Q: The target is a putative DNA packaging protein: MILSVDEVKNYLRVDYDEDDILIQDLIESAEDYLYNATGKKFTEKNKLAKRYCLALVYDWYKDKGMNIRATKNTTVSEKVKYTLQSILLQLKFCKEEDT

The starting minibinder is: SEEEMAEELLRAAERSGILFEGADDPDTPVMLDLVEEALEQNPELFRLFRAAVGDRAGPAMRALLERVEREVERQEREANQ

In silico complex, binder last:
Amino acid sequence: MILSVDEVKNYLRVDYDEDDILIQDLIESAEDYLYNATGKKFTEKNKLAKRYCLALVYDWYKDKGMNIRATKNTTVSEKVKYTLQSILLQLKFCKEEDT
Amino acid sequence: SEEEMAEELLRAAERSGILFEGADDPDTPVMLDLVEEALEQNPELFRLFRAAVGDRAGPAMRALLERVEREVERQEREANQ
């Protein structure tokens, strides 16, 4: 586990509970995506991995997960895509001790 | 190499609109948080990125680079203890 629902809610400024199950699903999708893209199992110890997953959940939560659930497509919006791609490279090649 | 990663990050910042402007875009803080953490984790990447940016950074990116410099200096002081 890299992220908790409470961490995401604080970052997104969500102060109600109705989306907790959705947010949990998005967290799991983000963590799976990071594992599949890097081959590495990160923990909350890696703050960049946390920020990466937060950014994925942020982008997907904009439409309340509708796009990713309907298409099973893990694409991100065009604007954040380039920054996420660059950061993913750093995570892919980090030292094992930093996971 | 860190040189290649710095060039890719600079290119990404330019294409995302976070290098020079973008203060009112709700996506901008999310991208800046990512960049800040990436640079704090890799001081060599930070130095190369800062050199490549030069004087082109807008206010938000300049503030970010100043925060990262303070954090990198703090890390280096602790490593010398």

A: Every structure and outcome here comes from computational prediction, with nothing measured in an experiment.

Q: What does L9F+A12V+D25M do to the binder's affinity for the target?

A: Lowers it sharply, by prediction. In the starting design, our baseline, binder Leu9 has a backbone hydrogen bond to target Ser86, Ala12 rests against target Tyr82, and loop residue Asp25 forms a salt bridge with target Lys79. The variant cannot be placed reliably. Crowding along helix 1 or the lost charge could be responsible.

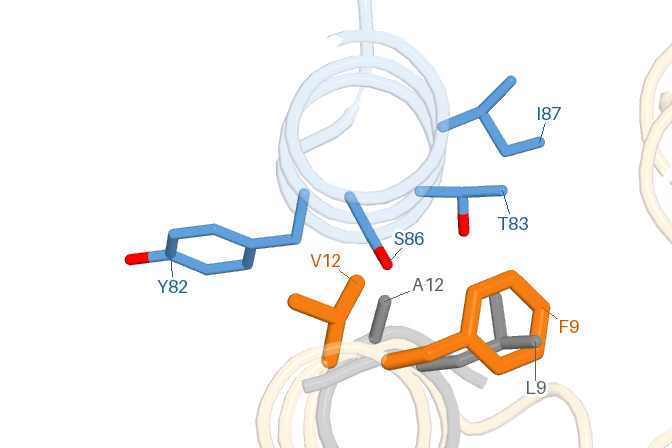
Binder A12V and L9F near target Tyr82 and Ser86, with old side chains gray, new ones orange and target residues blue. Dashes in these pictures mark polar contacts in a single prediction; only those that persist from model to model count as bonds in the text.

Q: Would D27H+D33N+E37K make a stronger or a weaker candidate?

A: Much weaker, the prediction suggests, with no dependable binding arrangement. Helix 2 loses three acids facing positive target residues: binder Asp27 pairs with target Lys62, Asp33 pairs with target Arg51, and Glu37 lies against target Lys47. The charge match probably suffers.

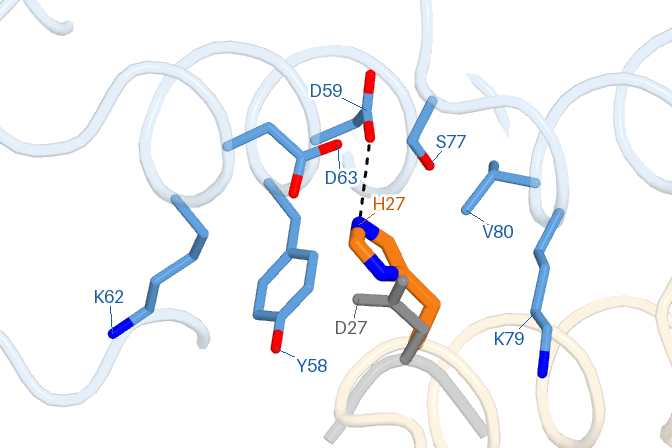
Binder D27H near target Tyr58, Lys62 and Lys79.

Q: Is the P26A+D27Q variant a poorer binder than the baseline?

A: Yes, it is predicted to be far poorer. At the start of helix 2, both binder positions lose hydrogen bonds to target Tyr58. Neutral Gln27 bonds to target Asp59 instead, but cannot keep the salt bridge with target Lys62. Removing proline may also loosen the helix's first turn.

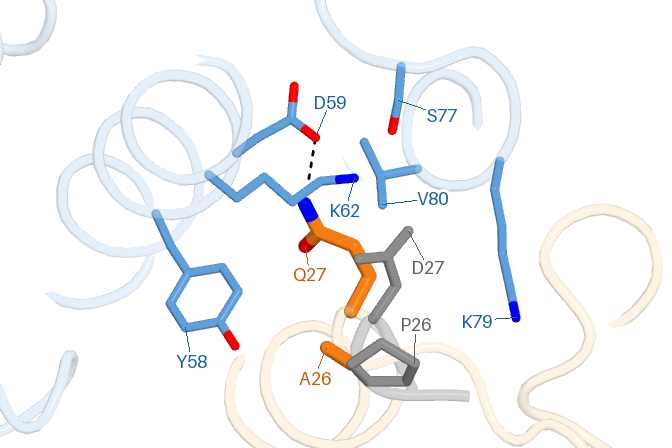
Binder D27Q and P26A near target Tyr58, Asp59 and Lys62.

Q: Is T28V+E37V likely to strengthen binding?

A: No, it is predicted to be about neutral, so the baseline stays. Binder position 28 has no steady target contact either way. Val37 still meets target Lys47 and Leu48 but leaves target Arg51, suggesting that this position can do without an acid.

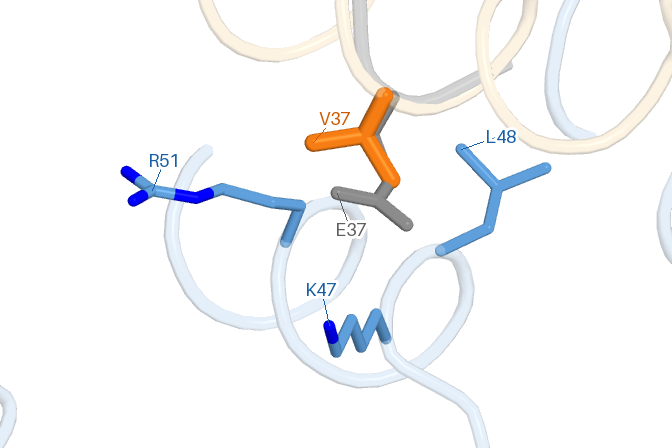
Binder E37V beside target Lys47, Leu48 and Arg51.

Q: What does L9Q+Q41K do to affinity?

A: Greatly lowers the computed affinity, and the variant's placement is uncertain. Binder Leu9, beside target Ser86, turns polar. Binder Gln41, which hydrogen-bonds to target Asn46 and touches target Leu48, turns positive near a basic patch. Either could hurt.

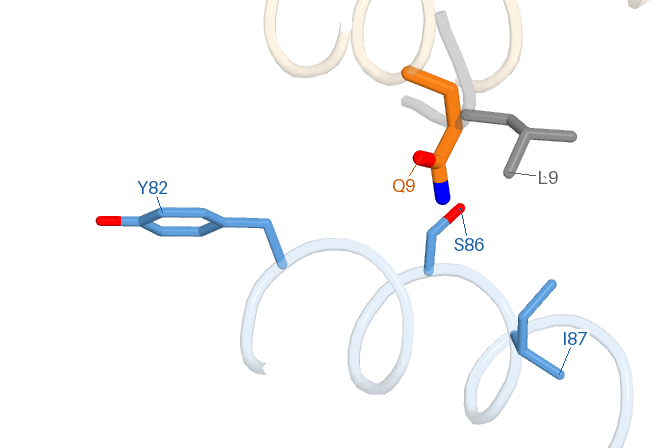
Binder L9Q, overlaid on the earlier design's pose, near target Tyr82, Ser86 and Ile87.

Q: Would L9Y+R15A+D27E be stronger or weaker?

A: Far weaker, as modelled. Binder Tyr9 gains a hydrogen bond to target Gln90, and Ala15 still touches target Tyr82. The longer Glu27 keeps the salt bridge with target Lys62, but its hydrogen bond moves from target Tyr58 to Ser77. Binder Val30 and Asp33 also lose interactions with target Tyr11, so helix 2 may sit less well.

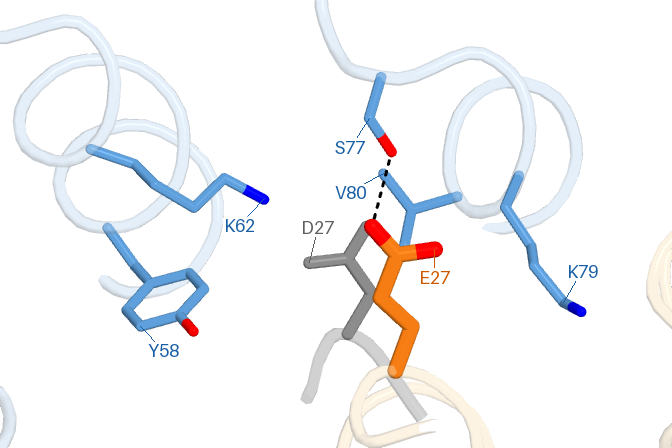
Binder D27E among target Tyr58, Lys62 and Ser77.

Q: Is R15K+S16D+E37V a poorer binder than the baseline?

A: No, it is predicted to bind better, and becomes the baseline. Binder Ser16 already hydrogen-bonds to target Lys79 and Thr83; Asp16 bonds to both and also engages target Val80 and Tyr82. Lys15 stays against target Tyr82, and Val37 against target Lys47 and Leu48. The fuller contact at the end of helix 1 may help, though this round isolates no substitution.

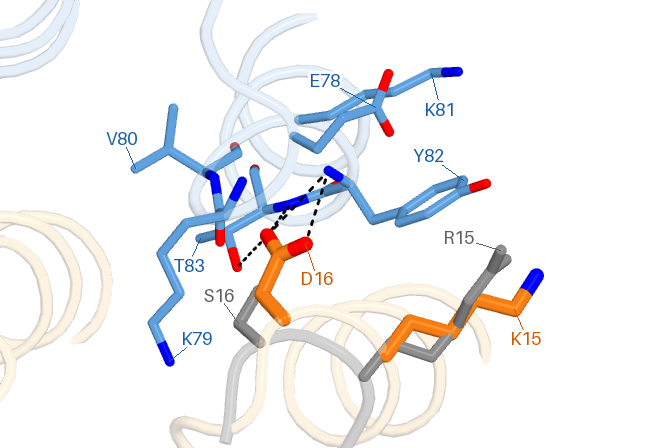
Binder S16D and R15K near target Lys79, Tyr82 and Thr83.

Q: Is A12S+V35L likely to strengthen binding?

A: No, it is expected to weaken it. Binder Ser12 adds hydrogen bonds to target Tyr82 and Thr83, while position 35 goes from grazing target Thr83 to grazing Ile87. Binder Met5 loses target Phe93. The new bonds may not repay the cost of taking a hydroxyl out of water, or leucine may fit less well.

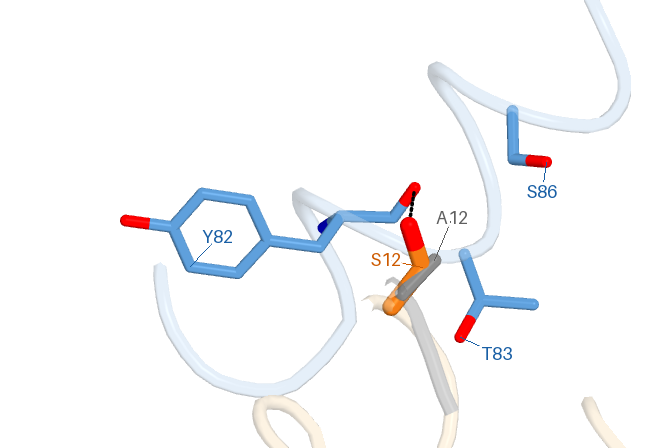
Binder A12S beside target Tyr82, Thr83 and Ser86.

Q: What does A12Y+K15V+D25M do to affinity?

A: Lowers it steeply in the prediction, leaving no trustworthy complex. Binder Ala12 and Lys15 both lean on target Tyr82, where an added ring may not fit. Methionine also cannot replace the salt bridge from binder Asp25 to target Lys79.

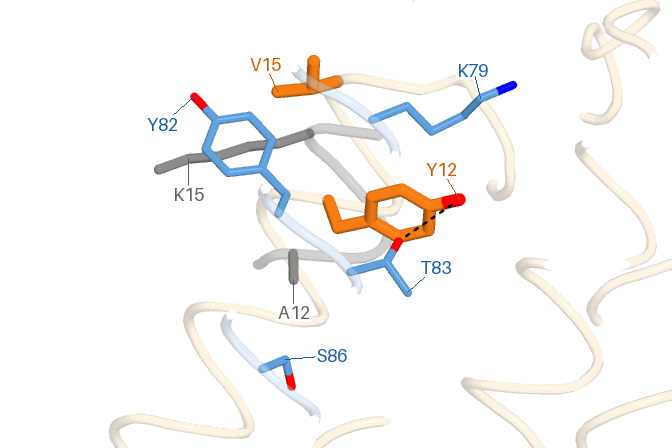
Binder A12Y and K15V near target Lys79 and Tyr82.

Q: Would D16Y+V30I+L45F be a stronger or a weaker candidate?

A: Much weaker by prediction, with no settled placement. All three binder residues grow: Asp16 against target Lys79 and Thr83, Val30 against target Tyr11, Ala55 and Tyr58, and helix 3's Leu45, just within reach of target Gln90. Crowding is plausible, but its location is unclear.

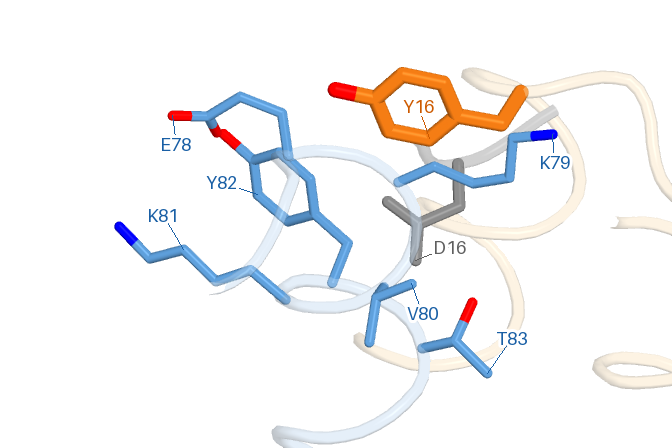
Binder D16Y near target Lys79, Tyr82 and Thr83.

Q: Is I18V+D33F+L34N a poorer binder than the baseline?

A: Yes, far poorer as computed, and its contacts cannot be trusted. Binder loop residue Ile18 only brushes the target. The likelier costs are losing Asp33's bonds to target Tyr11 and Arg51, and putting a polar amide where Leu34 nestles against target Tyr52 and Ile87.

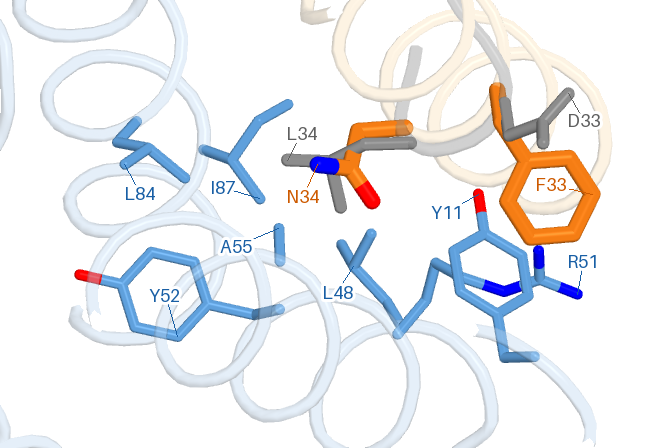
Binder L34N and D33F, overlaid on the earlier design's pose, near target Tyr11, Arg51 and Tyr52.

Q: Is A12V+D16E likely to strengthen binding?

A: No, predicted binding drops heavily, and no reliable arrangement emerges. Binder Ala12 and Asp16 both sit against target Tyr82. Valine adds branching and glutamate adds length, so even chemically conservative substitutions may exceed the room there.

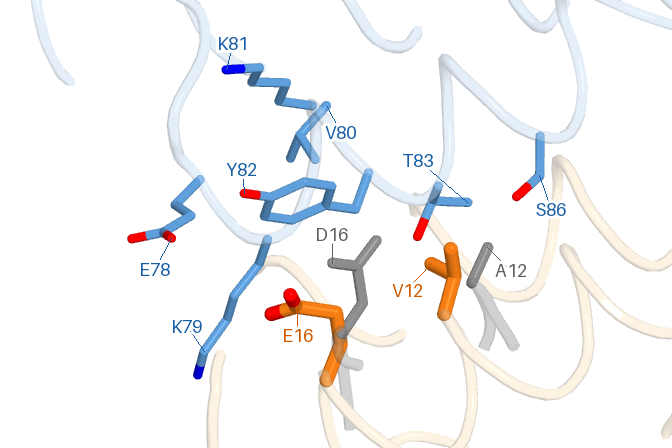
Binder D16E and A12V near target Lys79, Tyr82 and Thr83.

Q: What does L10A+D16S+P29A do to affinity?

A: Raises it, by prediction, making this the baseline. Binder positions 10 and 29 have no steady target contact before or after, and the restored Ser16 only skims target Lys79 and Thr83. Elsewhere, binder Glu21 gains a salt bridge with target Lys79, and Leu9 regains its backbone bond to target Ser86. Contacts at the substituted positions do not explain the gain; the binder's own shape may adjust.

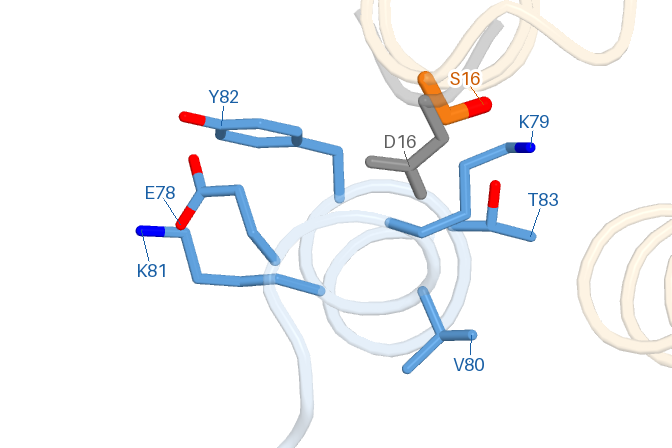
Binder D16S near target Lys79, Tyr82 and Thr83.

Q: Would A12L+D33F be stronger or weaker?

A: Far weaker, the modelling suggests, with no convincing fit. Leucine adds bulk where binder Ala12 meets target Tyr82. Phenylalanine can supply neither Asp33's hydrogen bond to target Tyr11 nor its salt bridge with target Arg51. Both may contribute.

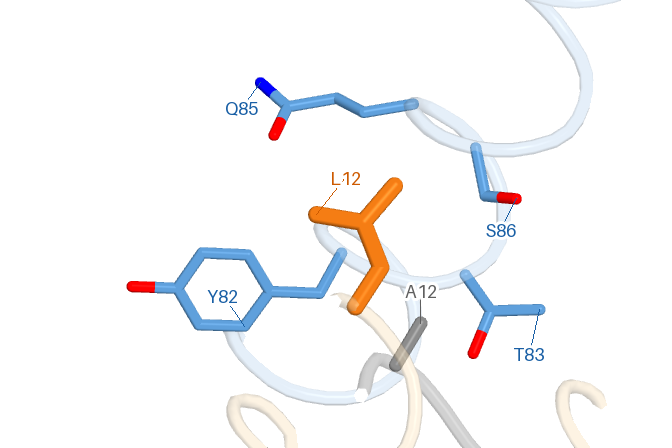
Binder A12L beside target Tyr82 and Ser86.

Q: Is E8Y+L9F a poorer binder than the baseline?

A: Yes, much poorer in the prediction. Both binder positions already meet target Ser86. Tyr8 now also reaches target Leu89, and Phe9 reaches target Ile87, but position 9's backbone bond disappears and binder Met5 loses target Gln90 and Phe93. The rings may displace the start of helix 1.

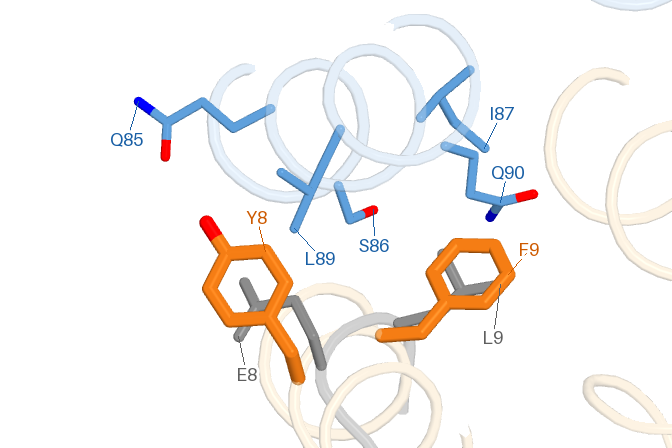
Binder L9F and E8Y near target Ser86, Ile87 and Leu89.

Q: Is E8L+D27E likely to strengthen binding?

A: No, it is expected to weaken it greatly. Binder position 8 still touches target Ser86. Glu27 again keeps the salt bridge with target Lys62 while trading target Tyr58 for Ser77 as its hydrogen-bond partner. Length seems to matter as well as charge, although neither round isolates D27E.

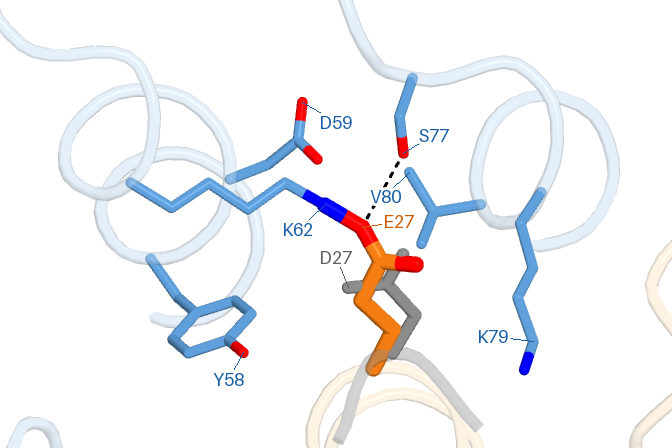
Binder D27E near target Tyr58, Lys62 and Ser77.

Q: What does E8R+K15A+L34A do to affinity?

A: Cuts the modelled affinity severely, leaving the binding geometry unresolved. Binder position 8 reverses charge beside target Ser86, and position 15 shortens beside target Tyr82. Trimming binder Leu34 probably leaves a hollow against target Arg51, Tyr52 and Ile87, though its share of the loss is unknown.

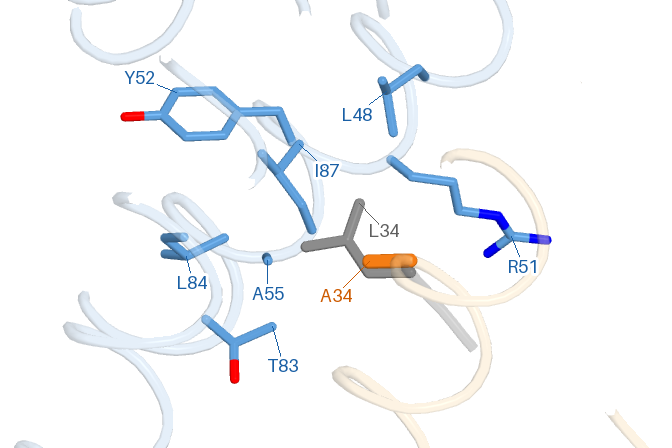
Binder L34A facing target Arg51, Tyr52 and Ile87.

Q: Would T28V+V35I be a stronger or a weaker candidate?

A: Stronger, by prediction, and it becomes the baseline. Binder Ile35 settles against target Thr83, which valine hardly reaches. Val28 gives up threonine's hydrogen bond to target Lys79, and binder Asp25 loses its salt bridge there. Closer packing may outweigh those losses, but the two substitutions cannot be separated.

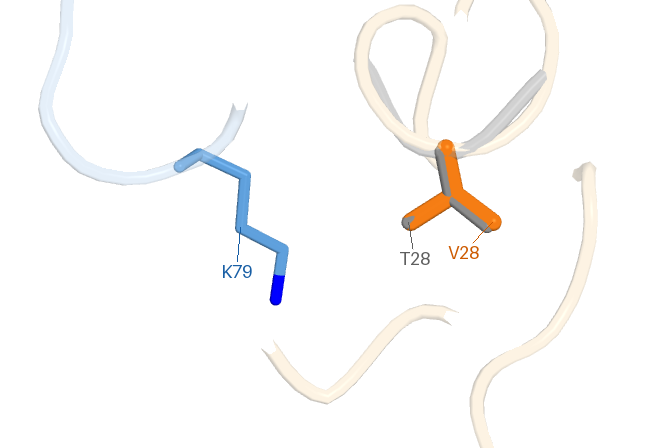
Binder T28V beside target Lys79.

Q: Is V28I+M31E+A38H a poorer binder than the baseline?

A: Yes, it is computed to be far poorer, without a credible placement. Binder Val28 scarcely reaches target Lys79, but Met31 lies against target Val80, Thr83 and Leu84, where burying a charge is probably costly. Histidine may also crowd the spot where binder Ala38 meets target Leu48.

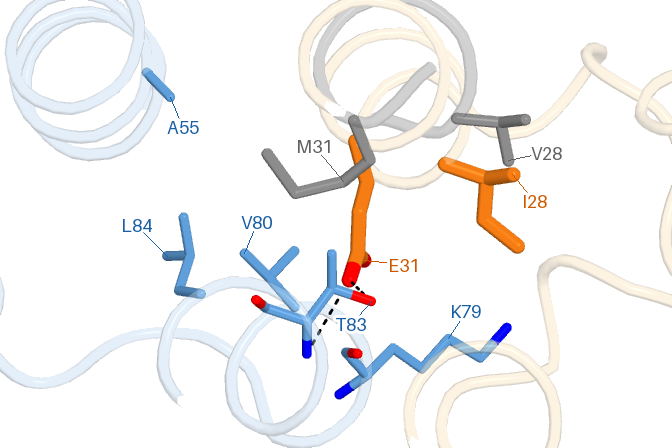
Binder M31E and V28I near target Lys79, Val80 and Leu84.

Q: Which design is best overall?

A: The one carrying L10A+R15K+T28V+P29A+V35I+E37V, which has a confidently modelled interface and is predicted to bind far better than the start: SEEEMAEELARAAEKSGILFEGADDPDVAVMLDLIEVALEQNPELFRLFRAAVGDRAGPAMRALLERVEREVERQEREANQ

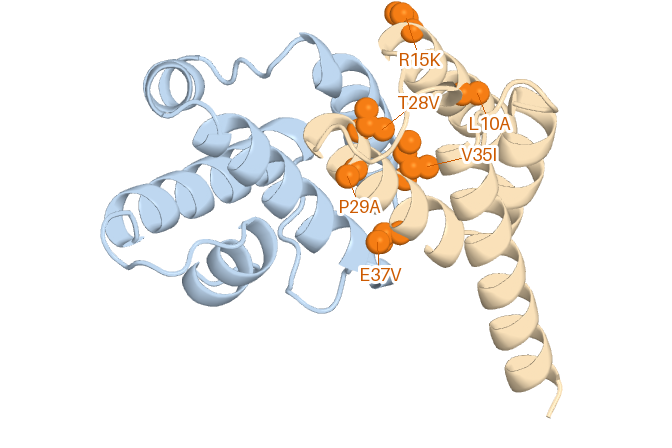
The final complex, with the target pale blue, the binder pale orange and side chains that differ from the start as orange spheres.

Q: What does this target want from a binder?

A: The predictions favor a helix 2 that combines hydrophobic contacts with short acids. Binder Val30, Met31, Leu34 and Ile35 cover a surface including target Tyr52, Ala55, Val80, Thr83 and Ile87, while binder Val37 and Ala38 meet target Leu48. Aspartate suits position 27, engaging target Tyr58 and Lys62, and position 33, engaging target Tyr11.

On helix 1, they favor a small Ala12 and a long Lys15 against target Tyr82, serine or aspartate at 16, and Met5 reaching target Gln90 and Phe93. Binder loop residue Glu21 pairs with target Lys79.

They disfavor enlarging binder position 12 or 16 beyond those residues, putting rings at 9, replacing the aspartates at 27 and 33, charging 31, and making 34 small or polar. Since every round combines substitutions, each of these preferences remains an inference.